A binder that lies against a protein's surface must displace water from polar and nonpolar groups alike, and repay each with a suitable partner. The site considered here, on a RidA family protein, posed that problem across an N-terminal strand and the end of a nearby helix, where aliphatic, polar and charged residues lay close together.

The target sequence was: MTLTTKVKISSGGAYESVFGYSRAVKADNQLHISGTCATPDFEKADAYEQTKSIMNTIASVIQQADMEMEDVVRTVVYVRDINDAEKVAKAHLETFGTIRPASTIVQVDSMLRTWQRVEIETYAIR

The starting design, a minibinder of 65 residues, was: RSVKISEELYREIERAFASAGGASLREREELAREIAKKHPEVREITFPYKLDGKKRALTFEFTRR

Predicted starting complex, target first:
């Protein structure tokens, strides 16, 4: 008998049950973190500050999953305006400068919250 | 998942929750896996907890082959 386990990490947000998603899912040694935006107190912040907020949330989720930021292998960065790429890159470099995950950055037409400039999905493997 | 469970399973779940206070994800997973090994009808186990005053949950879902 082979027994495999999937762990769903919930942040307790009401939206998780409405749309049927988790903050993150860990299966074996792979962590899949849902797209993450800045916390609402960064509503008027620029893309650099919004990205720093996102990195703090990602770090918390990784810790809850009993993993380390060094386990991050990929980020996918969505921006509202590609002209914010330099600001996002600054924050990303400060977080991942030695870790150096695979990464994608693209502009998208819209995001769920009208004020968000950045959203990042993150993948970790141990 | 809604469950009518044996008294034995109920007691094991109660012991696991008592042991999980302050436990890491790995520790909770180990407890959940032990229950799943003994009780093939169990498909998932949820451990509610609080972090910074907010309600959180870890759900362990089992696949058997």
């Amino acid at each position: 008998m082979t027994l495999t386990t999937k762990v769903k990490i919930s942040s307790g947000g009401a939206y998780e049950s409405v749309f049927g998603y988790s903050r993150a899912v860990k299966a074996d040694n792979q962590l899949h973190i849902s797209g993450t935006c800045a916390t609402p107190d960064f509503e008027k912040a620029d893309a650099y500050e919004q990205t720093k907020s996102i990195m703090n949330t990602i770090a918390s989720v990784i810790q809850q999953a009993d993993m380390e930021m060094e386990d991050v292998v990929r980020t996918v960065v969505y921006v509202r305006d590609i002209n914010d790429a330099e600001k996002v890159a600054k924050a990303h470099l400060e977080t991942f400068g030695t870790i150096r995950p695979a990464s994608t950055i693209v502009q998208v037409d819209s995001m769920l919250r009208t004020w968000q400039r950045v959203e990042i999905e993150t993948y970790a493997i141990r | 998942r809604s469950v009518k469970i044996s008294e034995e399973l109920y007691r094991e779940i109660e012991r696991a929750f008592a042991s999980a206070g302050g436990a890491s994800l790995r520790e909770r997973e180990e407890l959940a896996r032990e229950i799943a090994k003994k009780h093939p009808e169990v498909r998932e186990i949820t451990f509610p907890y609080k972090l910074d005053g907010k309600k959180r949950a870890l759900t362990f879902e089992f696949t058997r082959r």

All structures and effects on binding were computed, and none was measured. Each step introduced one or more mutations into the best design so far, termed the reference, and was judged against it.

## Step 1: Position 60

The mutation F to N at position 60, in the binder's second strand, was predicted to come out behind the starting design. It exchanged an aromatic ring for a small amide that is generally less suited to strands. Neither design could be placed reliably on the target, so no contact explained the result, and F60 stayed.

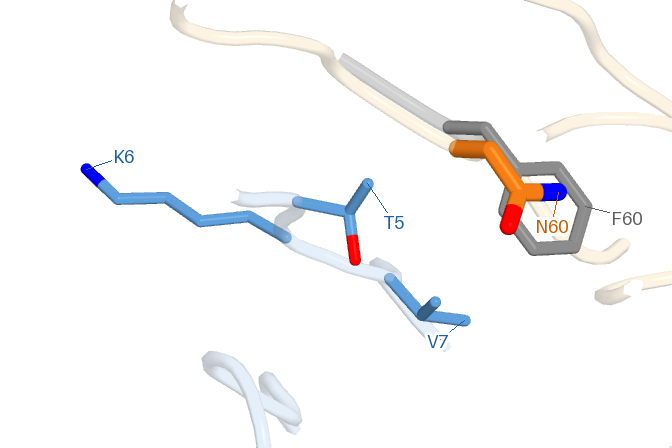
F to N at binder position 60 beside target T5, K6 and V7, with the old side chain in gray, the new in orange and target residues in blue. Each close-up shows one of several predicted models, with close polar atoms joined by dashes; some don't hold up in repeat predictions, and the text doesn't count them.

## Step 2: Position 25

The variant with L to N at position 25, in the second helix, was predicted to bind better and became the reference. Whereas its parent had no dependable placement, this design settled on the target with N25 hydrogen bonded to the backbone of target Q64. Leucine's side chain cannot form such a bond, which may have helped to locate the helix.

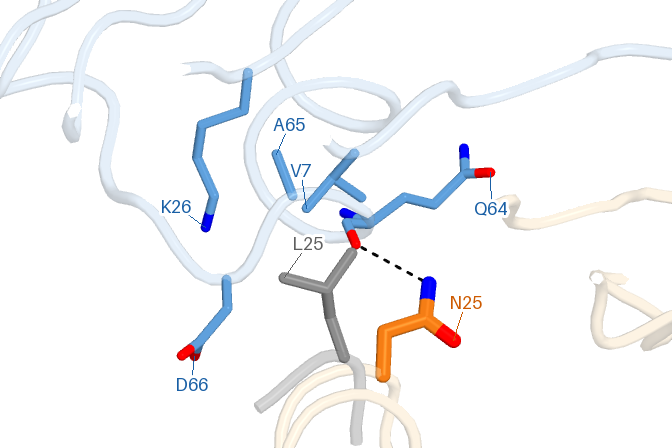
L to N at binder position 25, with target V7, K26, Q64, A65 and D66.

## Step 3: Position 58

For L to M at position 58, in the second strand, the prediction was an improvement, and the mutation was kept. Both side chains rested against target V7 and I9. The unbranched, flexible methionine may have fitted this aliphatic pair more comfortably, although the unchanged partners left the cause open.

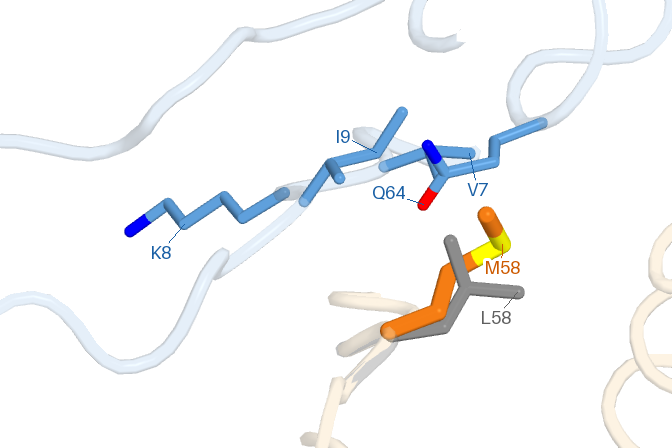
L to M at binder position 58, with target V7, K8, I9 and Q64.

## Step 4: Positions 25 and 57

The model suggested that N to M at position 25, together with A to S at position 57, enhanced recognition of the target, and both were carried forward. In place of asparagine's bond to the target Q64 backbone, M25 lay against target V7, K26 and A65 and used its own backbone to bond with D66. In the second strand, S57 preserved alanine's main-chain pairing with target S10.

Nearby, binder E29 took over a hydrogen bond to target T5 from binder R33, which now bonded to the backbone of target L3. Binder R26 and M58 lost their packing against target D66 and V7, respectively. The broader reach of M25 was a plausible source of the gain, but the two mutations were not separated.

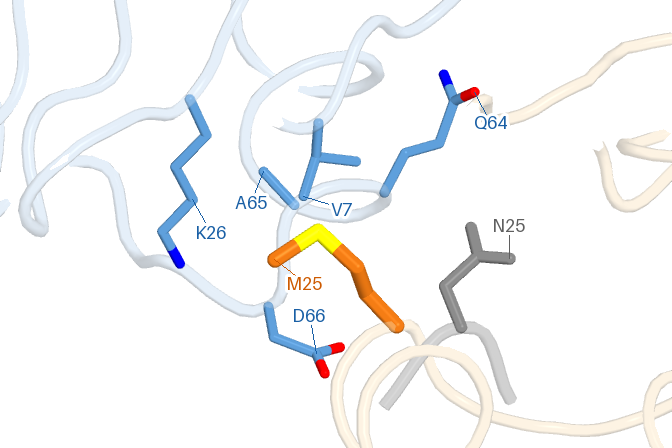
N to M at binder position 25, with target V7, K26, Q64, A65 and D66.

## Step 5: Positions 25 and 63

Against the target, the form with M to H at position 25 and T to A at position 63 was predicted to perform far worse than the reference and was discarded. H25 touched target V7, A65 and D66 and bonded to the Q64 backbone, but lacked methionine's contact with K26 and main-chain bond to D66. A63, in the second strand, remained paired with target T4. Binder E29 lost its bond to target T5, and binder M58 shifted from target Q64 to V7.

A rigid, polar ring may have fitted less well than methionine, and alanine favors strands less than threonine does. Either could have contributed.

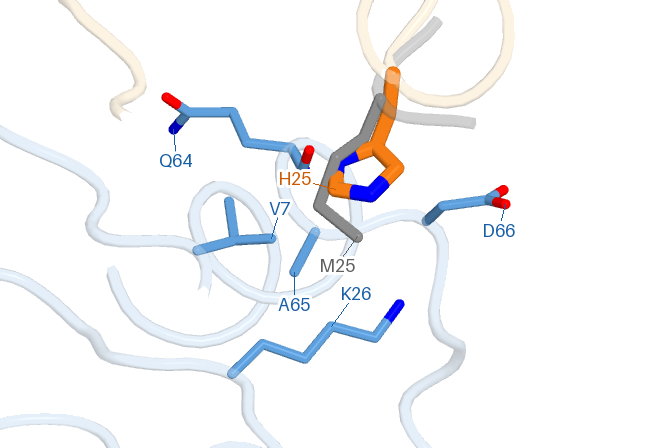
M to H at binder position 25, with target V7, K26, Q64, A65 and D66.

## Step 6: Positions 24 and 65

S to N at position 24 with R to H at position 65 was expected to come out level with the reference, and neither was retained. In a binder loop, S24 had only grazed target D66, and N24 found no lasting partner. At the C-terminus, H65 kept the backbone pairing with target T2, while adding packing against T2 and a hydrogen bond to target T4. These additions brought no evident net benefit.

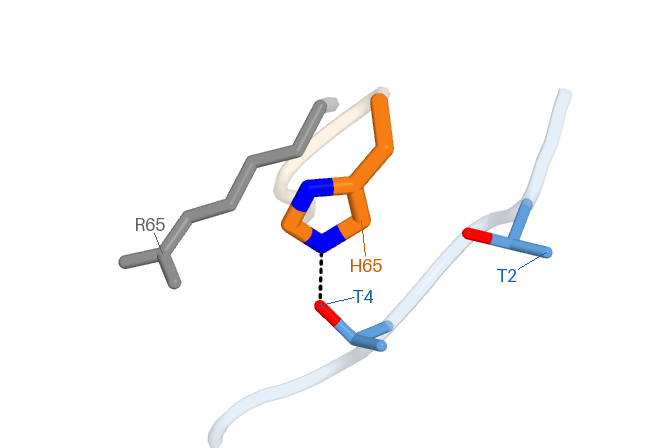
R to H at binder position 65, with target T2 and T4.

## Step 7: Position 65

The variant with R to L at position 65 was predicted to bind about as well as the reference, so R65 stayed. Leucine leaned on target T2 and maintained the main-chain bond to it. Since arginine, histidine and leucine all preserved that bond, the backbone probably mattered more here than the side chain.

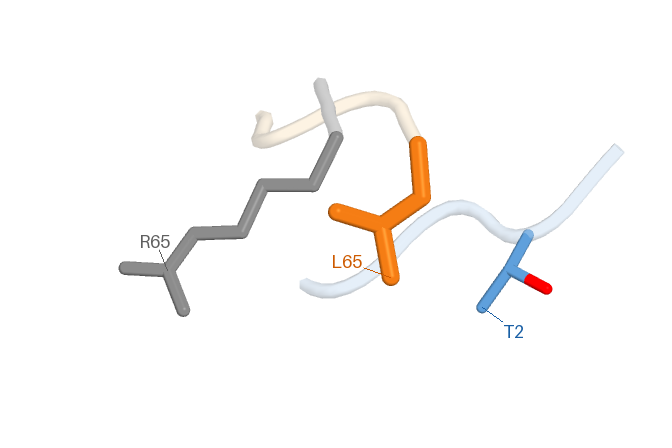
R to L at binder position 65, with target T2.

## Step 8: Position 56

For R to M at position 56, early in the second strand, the computed verdict was favorable, and this design became the reference. Arginine had both contacted target S11 and hydrogen bonded to its backbone, whereas methionine kept only the packing. An exposed hydrogen bond competes with water and can be worth little, so a neutral side chain may have covered S11 at a lower cost in desolvation.

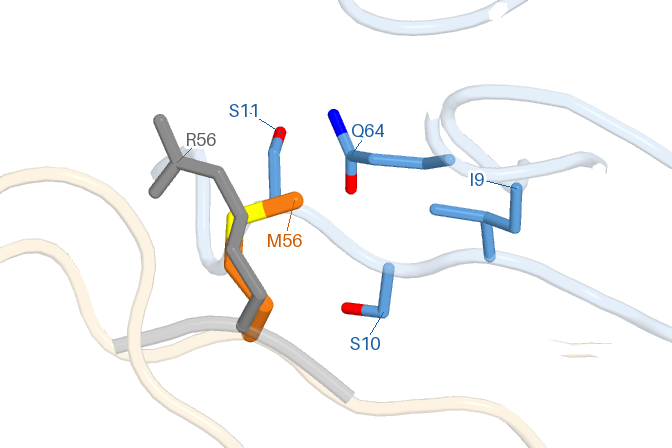
R to M at binder position 56, with target I9, S10, S11 and Q64.

## Step 9: Position 62

The model suggested that F to S at position 62, in the second strand, hindered recognition, and the mutation was dropped. The phenyl ring had spanned target L3 and T5, but serine reached only L3. Hydrogen bonds also disappeared between binder E29 and target T5, binder R33 and target L3, and the backbones of binder T63 and target T4. The ring thus appeared to support the neighboring polar contacts as well as supplying nonpolar surface.

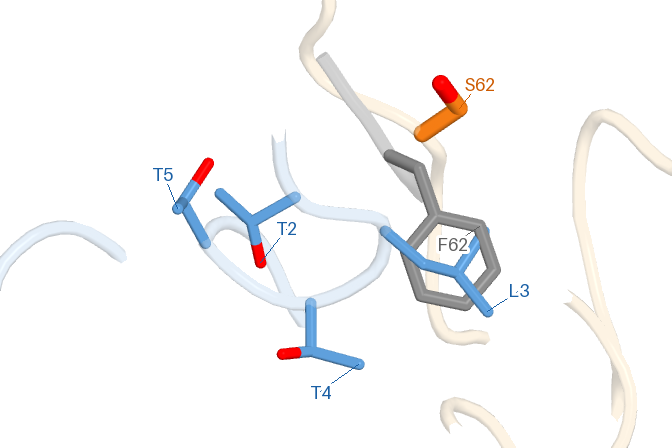
F to S at binder position 62, with target T2, L3, T4 and T5.

## Step 10: Position 61

The form with E to Q at position 61 was predicted to perform on a par with the reference, which therefore stood. From the second strand, glutamate had formed salt bridges with target K6 and K8. Glutamine offered a neutral hydrogen bond to K8 and kept the backbone pairing with K6. The charge seemed dispensable, perhaps because water screened these ion pairs.

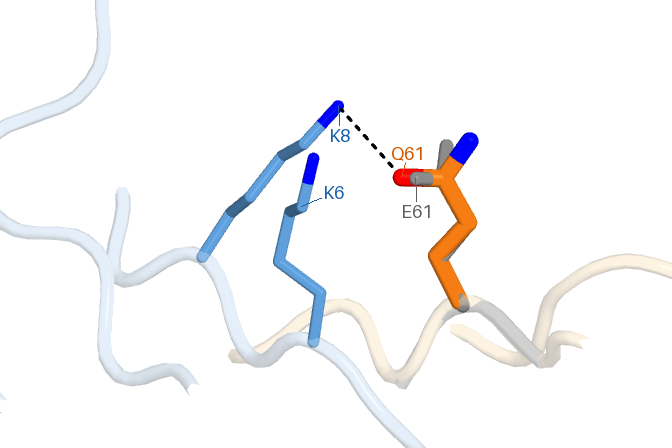
E to Q at binder position 61, with target K6 and K8.

## Step 11: Positions 26, 56 and 63

Combining R to K at position 26, M to L at position 56 and T to N at position 63 was expected to leave the design behind the reference, and none was kept. Binder K26 retained the main-chain bond to target D66, L56 still rested on target S11, and N63 stayed paired with target T4 while also packing against it. However, binder R65 lost its backbone pairing with target T2. Asparagine's low strand propensity might have frayed this end, although no mutation was tested alone.

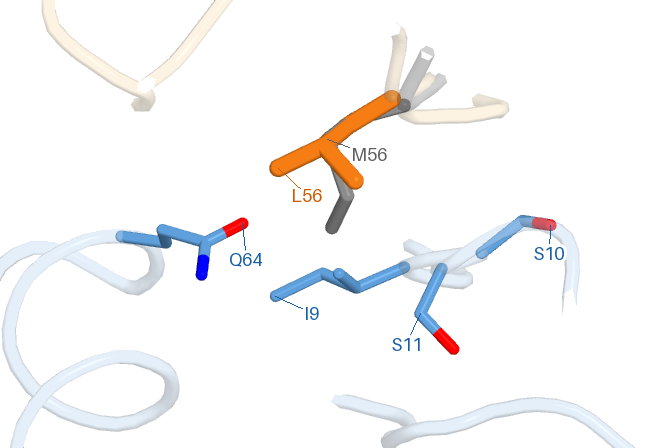
M to L at binder position 56, with target I9, S10, S11 and Q64.

## Step 12: Positions 33, 37 and 51

The variant with R to E at position 33, K to R at position 37 and L to V at position 51 was predicted to bind better and became the reference. In the second helix, E33 kept arginine's packing against target L3 but gave up the bond to its backbone, bonding instead to target T5 in place of binder E29. R37 lay against L3, which lysine had only brushed. In the first strand, V51 contacted target Q64 as leucine had.

Binder A36 also gained contact with target L3, and binder F60 with target T5. This suggested a closer fit around L3 and T5, though the credit could not be divided among the mutations.

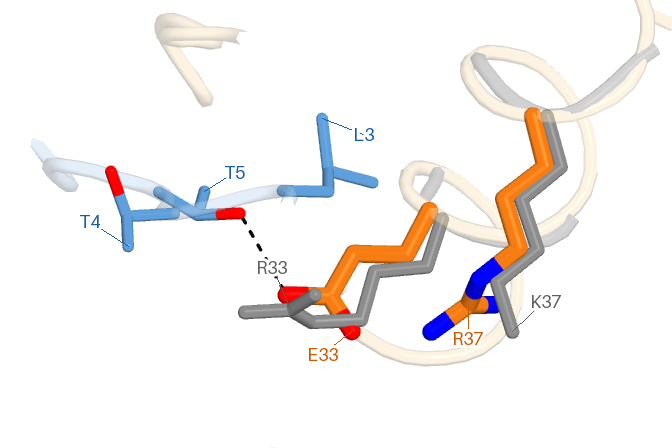
R to E at binder position 33 and K to R at position 37, with target L3, T4 and T5.

## Step 13: Positions 24, 58 and 62

For S to N at position 24, M to D at position 58 and F to Q at position 62, the prediction was a large decline, and the set was rejected. N24 again lost serine's glancing contact with target D66. D58 lay against target V7, whereas methionine had contacted Q64, and Q62 replaced the ring's packing on target L3 and T5 with a hydrogen bond to T5. Binder M25 and R26 lost their backbone bonds to target D66, and binder E33 its bond to T5.

Placing a carboxylate against valine and removing aromatic bulk were both plausible penalties. The change at position 24 seemed less likely to be responsible, having been part of the neutral variant in step 6.

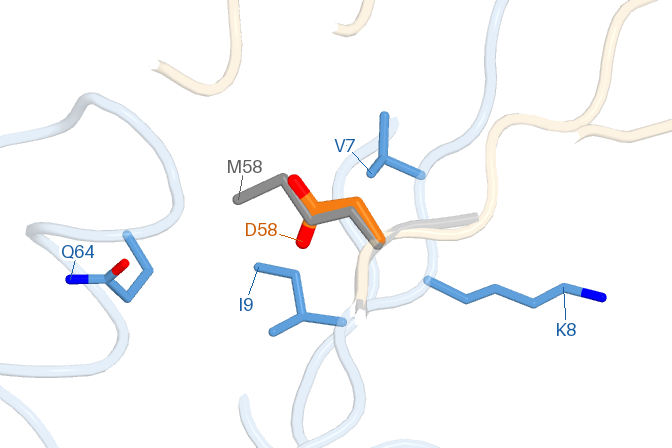
M to D at binder position 58, with target V7, K8, I9 and Q64.

## Step 14: Position 1

The model suggested that R to G at position 1 did not affect recognition, and R1 remained. Neither residue made a persistent contact with the target from the binder's N-terminal loop, which probably explained why losing a long, charged side chain mattered so little.

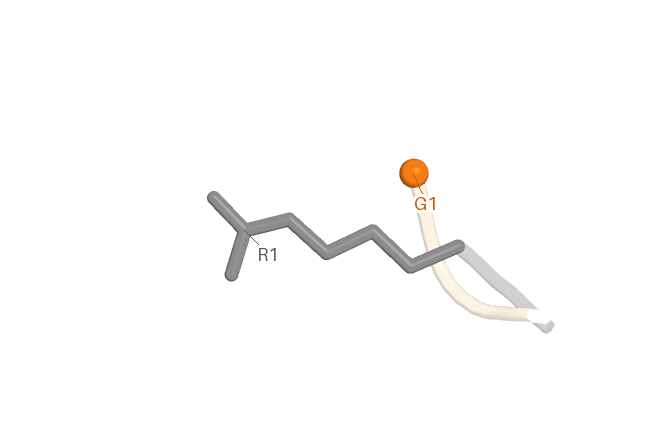
R to G at binder position 1, with no target residue near enough to be drawn.

## Step 15: Position 59

Against the target, the form with T to I at position 59 was computed to perform much like the reference and was not adopted. Both β-branched residues suit a strand, and both paired with the backbone of target K8. Isoleucine added packing against K8 and binder R64 reached target M1, but binder M58 lost contact with target Q64. These changes may have cancelled, or each may have been small.

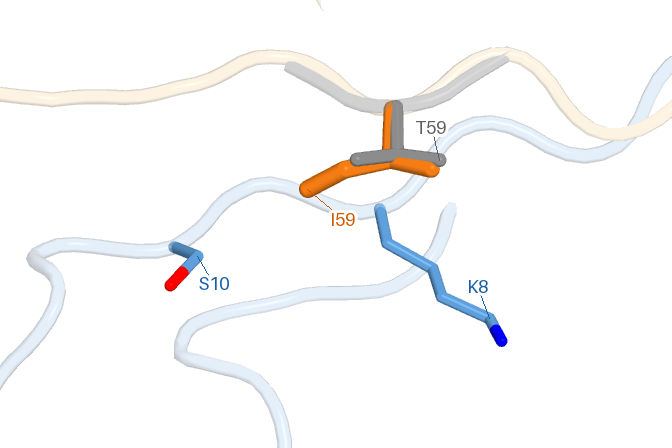
T to I at binder position 59, with target K8 and S10.

## Step 16: Positions 4 and 55

K to N at position 4 with K to P at position 55 was expected to finish level with the reference, which was left unchanged. Binder position 4, in a loop, had no stable target partner in either form. Position 55 only skimmed target S11 before and after, while binder R64 gained contact with target M1. Proline often disrupts strands, but may have been tolerated because it preceded the segment paired with the target.

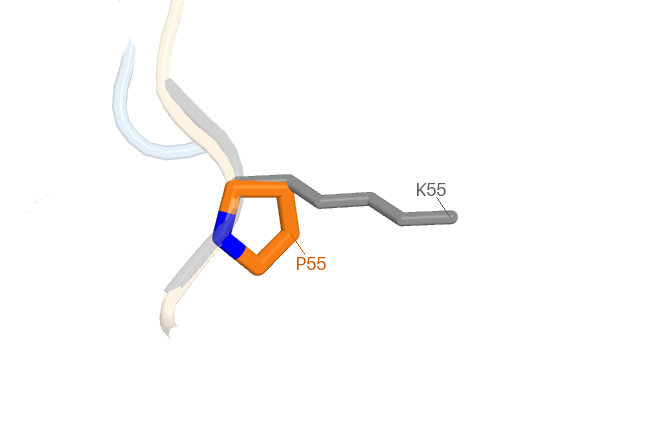
K to P at binder position 55, with no target residue near enough to be drawn.

## The resulting interface

The best design overall arose in step 12. It was predicted to bind far better than the start, with a confidently modelled interface, and differed from it by carrying M25, E33, R37, V51, M56, S57 and M58.

Its sequence was: RSVKISEELYREIERAFASAGGASMREREELAEEIARKHPEVREITFPYKVDGKKMSMTFEFTRR

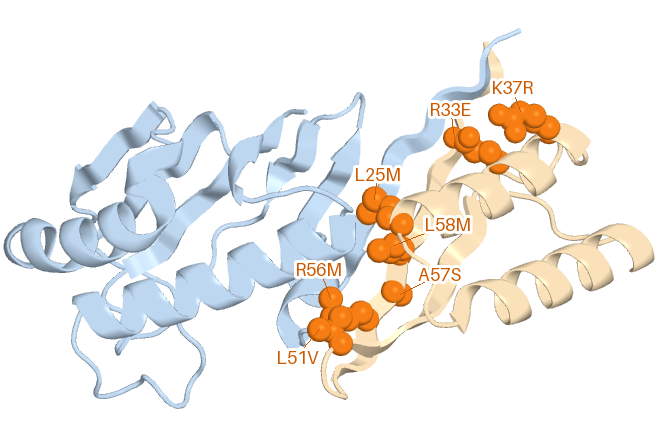
The whole final complex, with the target in pale blue, the binder in pale orange and side chains that differ from the start as orange spheres.

The predictions favored a binder that paired a strand with the target's own, joining the backbones of binder positions 57, 59, 61, 63 and 65 to target S10, K8, K6, T4 and T2, respectively. Side chains at 59, 61 and 65 tolerated the replacements tried, whereas both combinations that removed T63 fell behind. The intervening positions favored substantial nonpolar side chains: methionine at 56 and 58 against target S11 and Q64, phenylalanine at 60 against T5 and V7, and phenylalanine at 62 against L3 and T5.

Beside this strand, the favored design placed a flexible methionine at 25 against target V7, I9 and A65, with the backbones of 25 and 26 bonded to target D66. Binder E33, A36 and R37 gathered around target L3, E33 also accepted a hydrogen bond from target T5, and binder Y49 and V51 met target Q64. The predictions argued against small polar residues at 60 and 62 and, less directly because other mutations accompanied them, against histidine at 25, aspartate at 58 and glutamine at 62.